Scientist: The target is a nucleoside 2-deoxyribosyltransferase from Microbacteriaceae, and the binder is a helical minibinder of 85 residues.

Target sequence: MTDYFVAGSWRNRDAIADVVAVLDDVGASAYCFIRAKYPQGAAVLAAPGGADEVRLDDPGVQDLFEQDLEALRSARQFLLVLPAGAAAHVEAGIAYGLGKPCYAIGPVERSETLYRIFQNVFAETDELHRFLADAPNGGSR

Starting binder: MNPLEEYQSLKKRQSELVEELKKNGKNAEEEIKLAEEAKIELAEAFEKLFIEGKKPTAKEMKAFFRLTDKFNEAIEKLEKILESQ

Predicted structure:
């Protein structure tokens, strides 16, 4: 069971990597799509001379979806790295509905009442780091 | 979009552009070679970081992002040649 499911957008991947680095530094385990482990079957899809597009019934693709969904269900806490897209926001709603503590980090580009699902919205990684270092159950340690 | 989907999208764009360049009689041999080299470098990094071994560090993730950018930039050069007169 991981401490955090970290969600965000590929466009914001550098910010996500910075957040993951903070979690790693404090010893909180994190699942994140930007470093998810792929099954050996995915190697064929990654080959330079391999297929130009992925079929929906490809076992490697289906395994990734199932991996993401299981990681979301099993994580103790949820962290959204903003700005993020609709898919990551849906994941936040699922995590909240499952009763998980939910957090966000980064700029809030729009005021939305659903952001009340987040116990904290950190402005940047130093604030998150301080929270994790001070919190008795931050990162489930 | 995950790293595999991003890589596959770039591969598809490159393949289509090479076909269109050929179809339109555009001379882009060097640019096609550079895009192919960038693709191979990215594919090797993908396998090393996301299929084999251990969980990548933040530094390794960012290095992978730069290789993805490099491949995309090479593809954008092909797009410019296709649209040139």
């Amino acid at each position: 069971m991981t401490d955090y499911f970290v969600a965000g957008s590929w466009r914001n991947r550098d910010a996500i990597a910075d957040v993951v680095a903070v979690l790693d530094d404090v010893g909180a385990s994190a699942y994140c799509f930007i470093r998810a482990k792929y099954p050996q079957g995915a190697a064929v899809l990654a080959a330079p001379g391999g297929a130009d597009e992925v079929r929906l019934d490809d076992p490697g693709v289906q395994d990734l979806f199932e991996q993401d969904l299981e990681a979301l269900r099993s994580a103790r806490q949820f962290l959204l790295v903003l700005p993020a897209g609709a898919a990551a926001h849906v994941e936040a709603g699922i995590a909240y509905g499952l009763g998980k503590p939910c957090y966000a980090i980064g700029p809030v580009e729009r005021s939305e009442t659903l952001y009340r699902i987040f116990q904290n919205v950190f402005a940047e990684t130093d604030e998150l780091h301080r929270f994790l270092a001070d919190a008795p159950n931050g990162g489930s340690r | 979009m995950n790293p595999l989907e991003e890589y596959q999208s770039l591969k598809k764009r490159q393949s289509e552009l090479v076909e269109e360049l050929k179809k339109n009689g555009k001379n882009a041999e060097e640019e096609i070679k550079l895009a192919e080299e960038a693709k191979i470098e990215l594919a090797e990094a993908f396998e090393k970081l996301f299929i084999e071994g251990k969980k990548p560090t933040a530094k390794e993730m960012k290095a992978f992002f730069r290789l993805t950018d490099k491949f995309n930039e090479a593809i954008e050069k092909l797009e410019k040649i296709l649209e040139s007169q």

Where does the binder sit?

Colleague: Its helices cover the target's Trp10, a helix bearing Arg13, Asp14, Ala17 and Asp18, and a largely looped stretch from Phe33 to Val54. Every structure and binding outcome here comes from computation rather than experiment.

Scientist: Can you tell me whether the binder replacement M61R improves or worsens predicted binding?

Colleague: It worsens it sharply. Met61, in the binder's third helix, lies against the target's Ala17, Val20, Ile34 and Arg35. With arginine, no reliable complex emerges. A positive charge probably suits neither the nonpolar patch nor the neighboring Arg35.

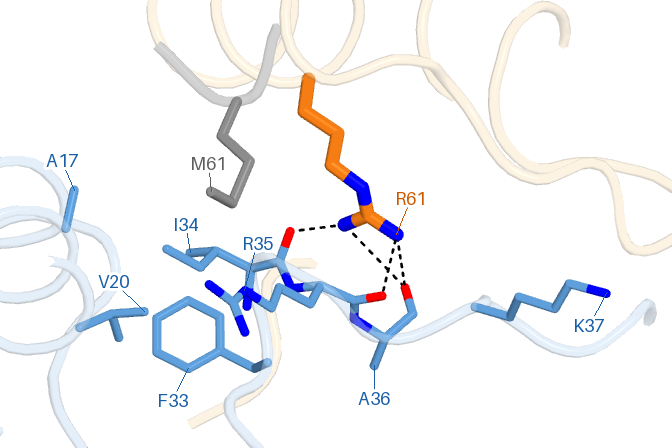
M61R near target Ala17, Val20, Ile34 and Arg35, with the old side chain gray, the new one orange and target residues blue. Here and below, any dashes link polar atoms that lie close in one sampled model; some don't hold up in repeat predictions, and the text doesn't count them.

Scientist: Estimate whether F50Y improves, impairs or maintains binding.

Colleague: It likely improves it. Phe50, in the second helix, rests on the target's Ile34, Arg35 and Tyr38, and their backbones link at Tyr38 through a hydrogen bond. Tyrosine keeps all this and adds a hydrogen bond to the Ile34 backbone, which plausibly outweighs some contacts lost by the binder's first helix. F50Y is carried forward.

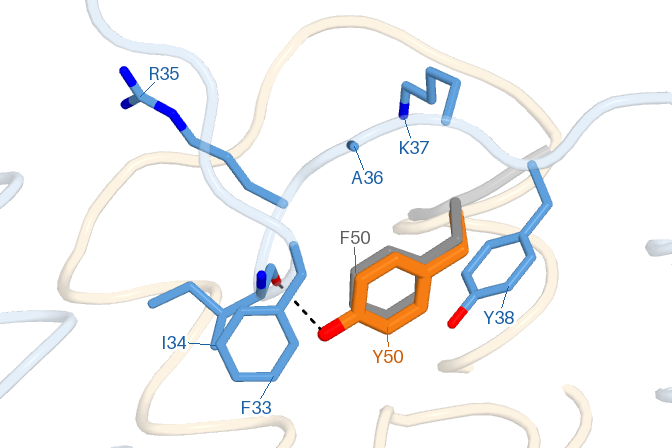
F50Y beside target Ile34, Arg35 and Tyr38.

Scientist: Would adding Q8M to the best design so far improve predicted binding?

Colleague: Yes, an improvement. Gln8, in the first helix, hydrogen-bonds to the target's Leu45 backbone and touches Val54. Methionine gives up that bond but contacts both Val44 and Val54, and a flexible nonpolar chain seems a better match for these valines. The binder's Asn2 and Pro3 also gain contacts. Q8M stays in.

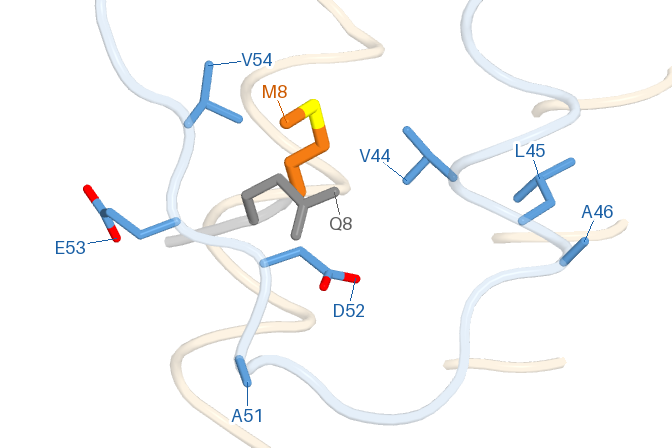
Q8M among target Val44, Leu45 and Val54.

Scientist: Say whether E5M raises predicted binding.

Colleague: It doesn't; it lowers it greatly. Glu5, in the first helix, touches the target's Leu64, whereas methionine meets Val54. The binder's Leu4 and Tyr50 both lose contact with target Tyr38, so the new contact may come at the cost of the wider fit.

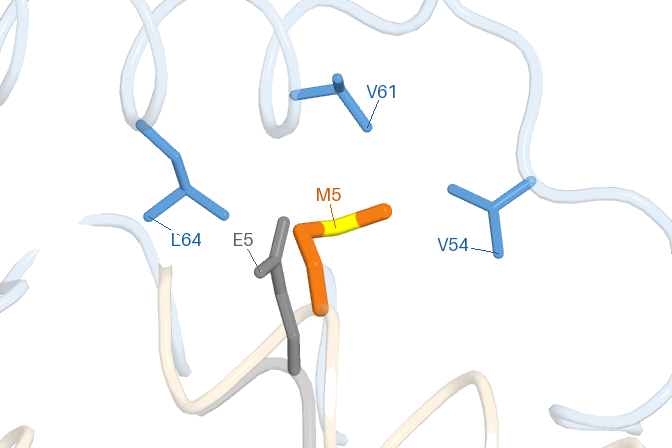
E5M with target Val54, Val61 and Leu64.

Scientist: True or false: the F65M variant is expected to outperform the best design so far.

Colleague: False, it falls far behind. Phe65, in the third helix, spans the target's Trp10, Arg13, Asp14 and Ile34. With methionine, the binder cannot be placed with confidence. That surface probably needs the broad, rigid ring.

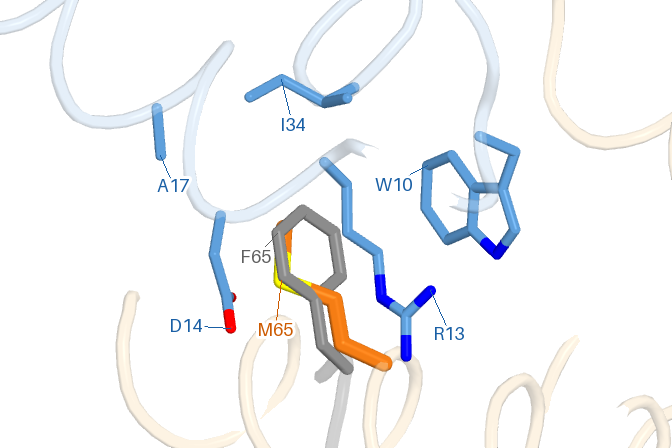
F65M near target Trp10, Arg13, Asp14 and Ile34.

Scientist: Does Y7F improve or worsen binding in the model?

Colleague: It worsens it badly. Tyr7, in the first helix, leans on the target's Val44 and Leu45, while phenylalanine contacts Ala46 instead. The binder's Asn2, Pro3 and Met61 lose contacts too. The altered seating may be responsible, though the contacts don't show why removing a hydroxyl causes it.

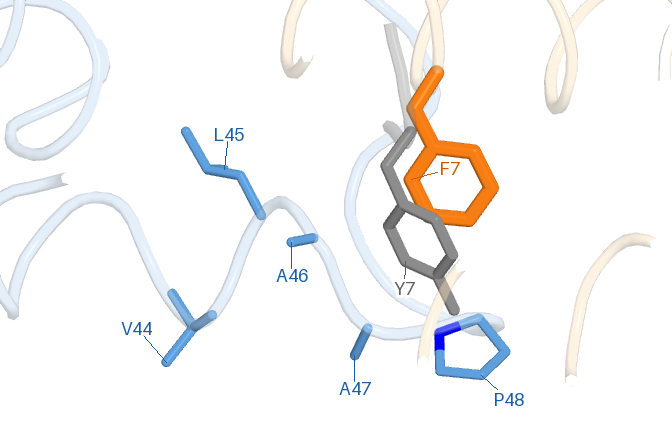
Y7F alongside target Val44, Leu45 and Ala46.

Scientist: What is your estimate for D69Q: improved, impaired or maintained binding?

Colleague: Likely impaired, and severely. Asp69, in the third helix, forms a salt bridge with the target's Arg13. Neutral glutamine cannot supply that charge pairing, and the modelled complex becomes uncertain, suggesting that the bridge helps anchor this helix.

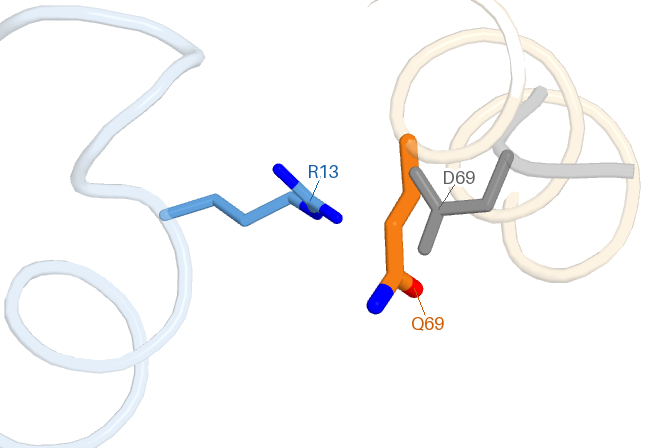
D69Q with target Arg13.

Scientist: Would switching to the Y7N variant be a predicted improvement?

Colleague: No, a major setback. Where tyrosine covers the target's Val44 and Leu45, asparagine makes no lasting contact. It is probably too short and polar for that greasy surface.

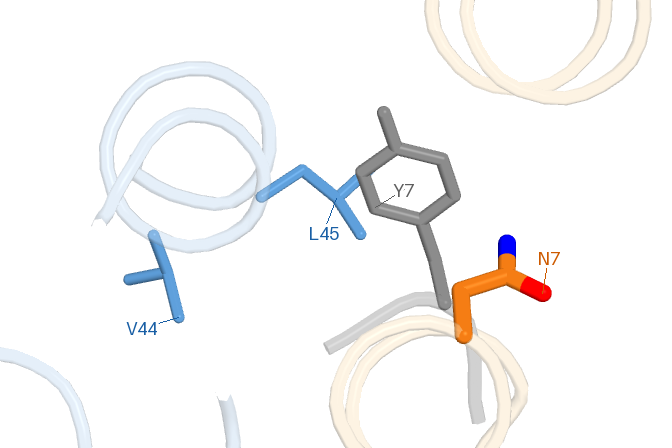
Y7N near target Val44 and Leu45.

Scientist: Is K11I expected to raise binding?

Colleague: No, to lower it. Lys11 reaches from the first helix to hydrogen-bond with the target's backbone at Val44 and Ala47. Isoleucine only grazes target Ala51. Its side chain has no hydrogen-bond donor, which probably accounts for the loss.

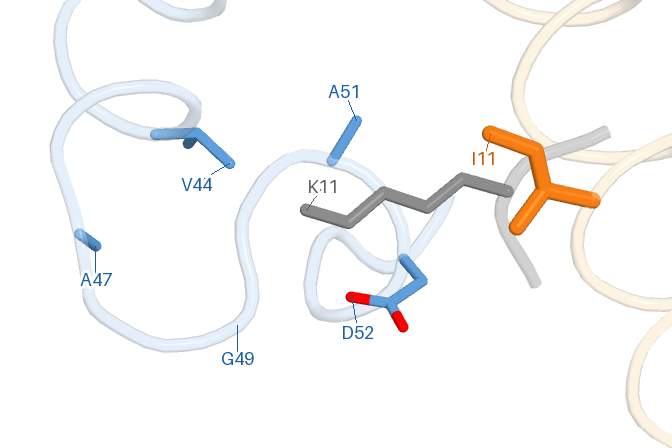
K11I with target Val44, Ala47 and Ala51.

Scientist: True or false: T68S would beat the best design so far in predicted binding.

Colleague: False, it would do much worse. Thr68, in the third helix, touches the target's Trp10, and the serine variant has no dependable placement. Threonine's extra methyl may fill space against the indole ring, although that hardly explains so large an effect.

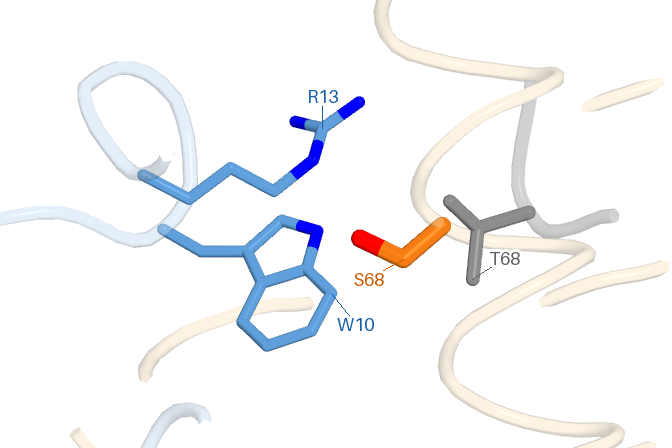
T68S beside target Trp10 and Arg13.

Scientist: Can you tell me whether Y50K helps or harms predicted binding?

Colleague: It harms it greatly. Tyr50 fits against the target's Ile34, Arg35 and Tyr38 and bonds to the Ile34 backbone. With lysine, the model settles on no trustworthy arrangement. Losing the ring and bringing a positive charge near Arg35 could both contribute.

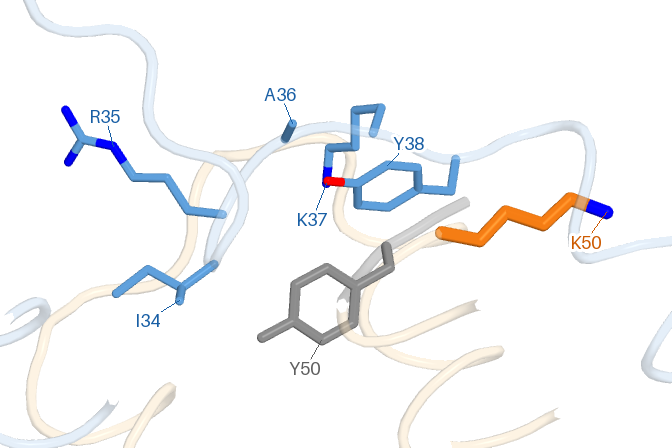
Y50K, laid onto the earlier design's pose, with target Ile34, Arg35 and Tyr38.

Scientist: Estimate what K11R does to binding.

Colleague: It likely maintains it. Lysine's bonds to the target backbone at Val44 and Ala47 give way to arginine's at Leu45, Ala46, Ala47 and Ala51, while some contacts elsewhere disappear. Given the isoleucine result, a long donor seems to matter more than its exact partners. Lys11 stays.

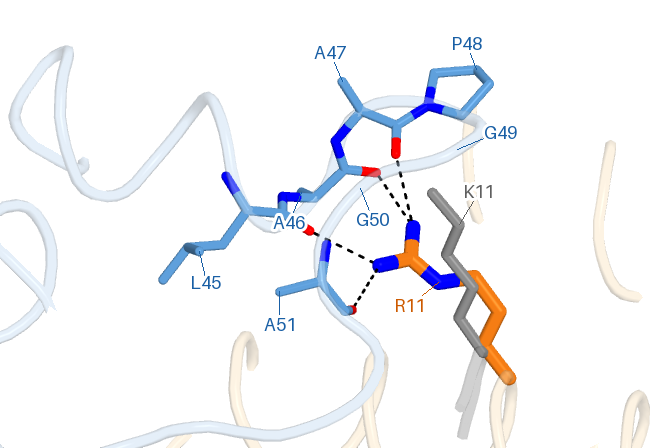
K11R along the target stretch from Leu45 to Ala51.

Scientist: Would swapping the best design so far for the E47K variant improve predicted binding?

Colleague: Yes, it would. Position 47, in the second helix, touches the target's Leu45 as either glutamate or lysine. Elsewhere, binder Ala58 gains contact with target Ala17, and binder Lys62 with target Asp14. Added positive charge might suit this acidic target, but the local contacts don't explain the gain. E47K is carried forward.

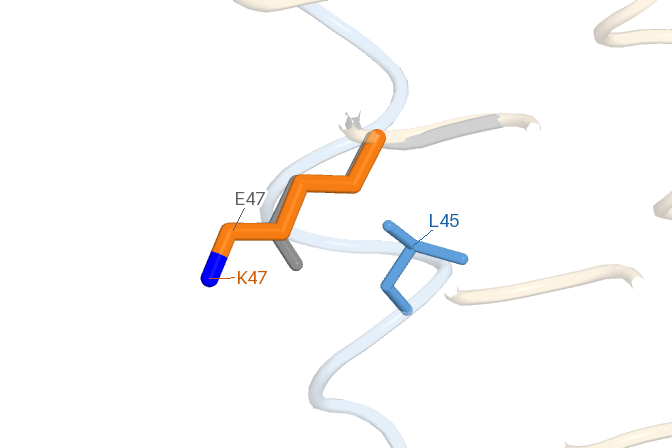
E47K next to target Leu45.

Scientist: Say whether Y7L raises computed binding.

Colleague: It doesn't; binding is flat. Leucine loses tyrosine's contact with target Leu45 but holds Val44, and binder Phe46 picks up target Gly41. So neither ring nor hydroxyl appears essential. Phenylalanine and asparagine both lose Val44, which may be the distinction. Tyr7 remains.

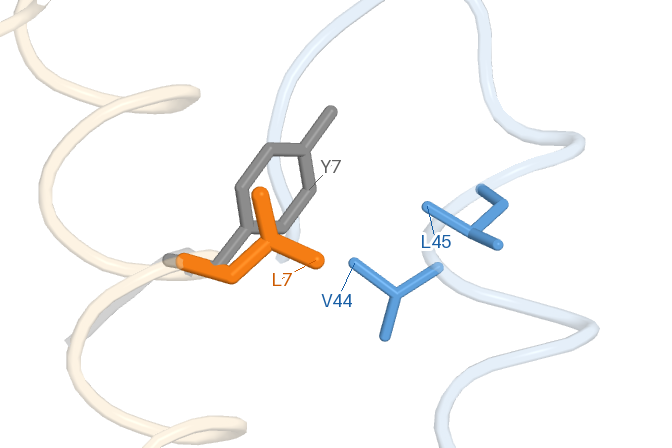
Y7L with target Val44 and Leu45.

Scientist: True or false: A58L is predicted to outperform the best design so far.

Colleague: False, it underperforms by a wide margin. Ala58, in the third helix, meets the target's Ala17. Leucine does too, but binder Met61 loses Ala17, Lys62 loses target Asp14, and Phe46 loses target Leu45. The extra bulk probably props the helix away.

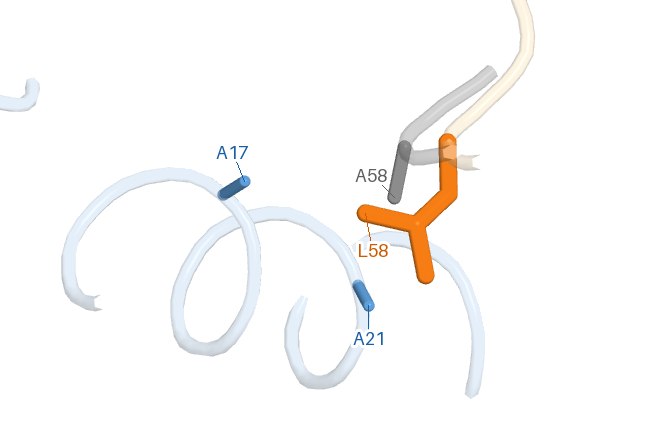
A58L near target Ala17 and Ala21.

Scientist: Does E52D improve or worsen modelled binding?

Colleague: Neither; it looks neutral. Glu52, in the loop after the second helix, hydrogen-bonds through its backbone to the target's Lys37. Aspartate keeps the charge but makes no persistent contact, so that bond seems dispensable. Glu52 is retained.

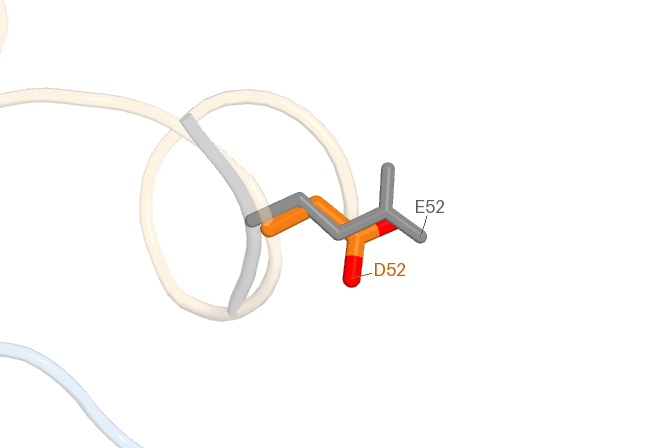
E52D, with no target residue close enough to be drawn.

Scientist: Is N2F likely to improve, impair or maintain binding?

Colleague: Likely to impair it heavily. Asn2, just before the first helix, nestles against the target's Phe33 and Tyr38. Phenylalanine only brushes them, the binder shifts, and its Pro3 loses target Phe33, Ile34 and Tyr38. The larger ring apparently doesn't fit there.

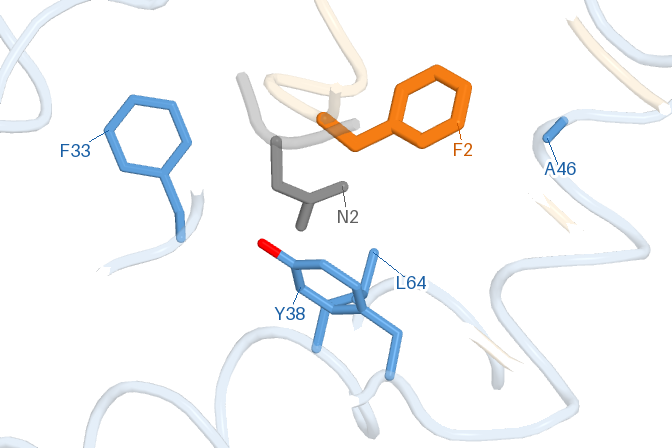
N2F near target Phe33 and Tyr38.

Scientist: Would moving to the N2R variant improve predicted binding?

Colleague: No, a setback. Arginine keeps target Phe33, touches Leu64, hydrogen-bonds to Tyr31 and forms a salt bridge with Asp68. However, it gives up Tyr38, as does binder Pro3, and binder Leu4 loses target Gln40 and Gly41. As with phenylalanine, a larger residue seems to unsettle its neighbors.

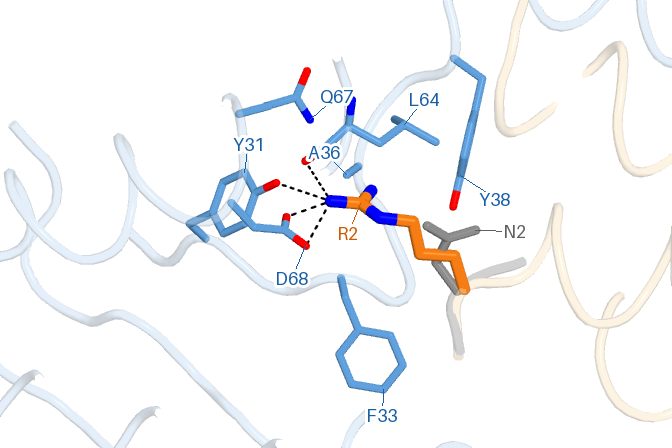
N2R among target Tyr31, Phe33, Tyr38, Leu64 and Asp68.

Scientist: Say whether Y50H raises predicted binding.

Colleague: It doesn't; the two are about level. Histidine keeps tyrosine's contacts with target Ile34, Arg35 and Tyr38, but hydrogen-bonds to the backbone of Ala36 instead of Ile34. Together with phenylalanine and lysine, this suggests a preference for a ring that can hydrogen-bond. Tyr50 stays.

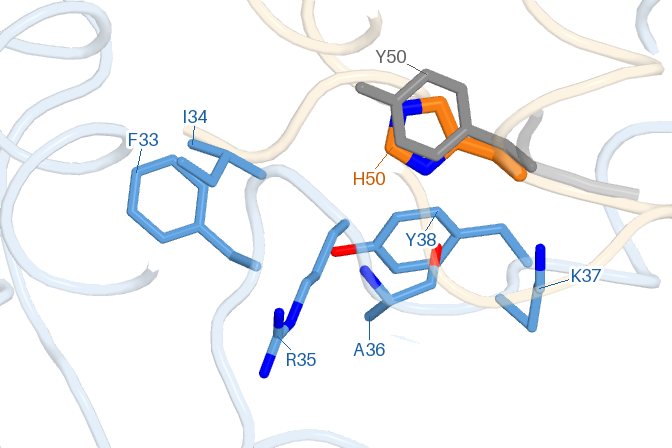
Y50H with target Ile34, Arg35, Ala36 and Tyr38.

Scientist: Which design comes out best overall?

Colleague: The one carrying Q8M/E47K/F50Y. Its predicted binding is far better than the starting design's, and its interface is modelled with confidence.

Final binder: MNPLEEYMSLKKRQSELVEELKKNGKNAEEEIKLAEEAKIELAEAFKKLYIEGKKPTAKEMKAFFRLTDKFNEAIEKLEKILESQ

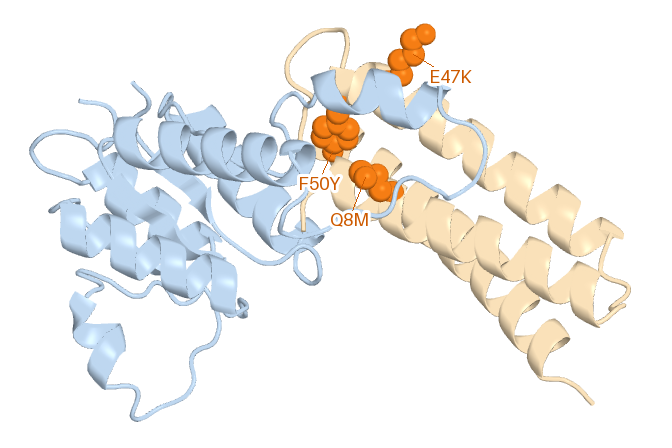
The whole final complex, with the target pale blue, the binder pale orange and side chains that differ from the start as orange spheres.

Scientist: So what does this target want from a binder?

Colleague: The predictions favor a hydrogen-bonding ring, tyrosine or histidine, at binder position 50 against target Ile34, Arg35 and Tyr38. In the third helix, they favor Phe65 and Thr68 over target Trp10, Met61 beside target Ala17 and Ile34, and a negative Asp69 opposite target Arg13. Around target Val44, they favor methionine at binder position 8, tyrosine or leucine at 7, and lysine or arginine at 11 to reach the target's backbone. Lysine is preferred to glutamate at 47, for less clear reasons.

They argue against added bulk at binder positions 2 and 58, positive replacements at 50 and 61 near target Arg35, methionine at 5, and phenylalanine or asparagine at 7. A new contact appears to be of little value when it dislodges those around it.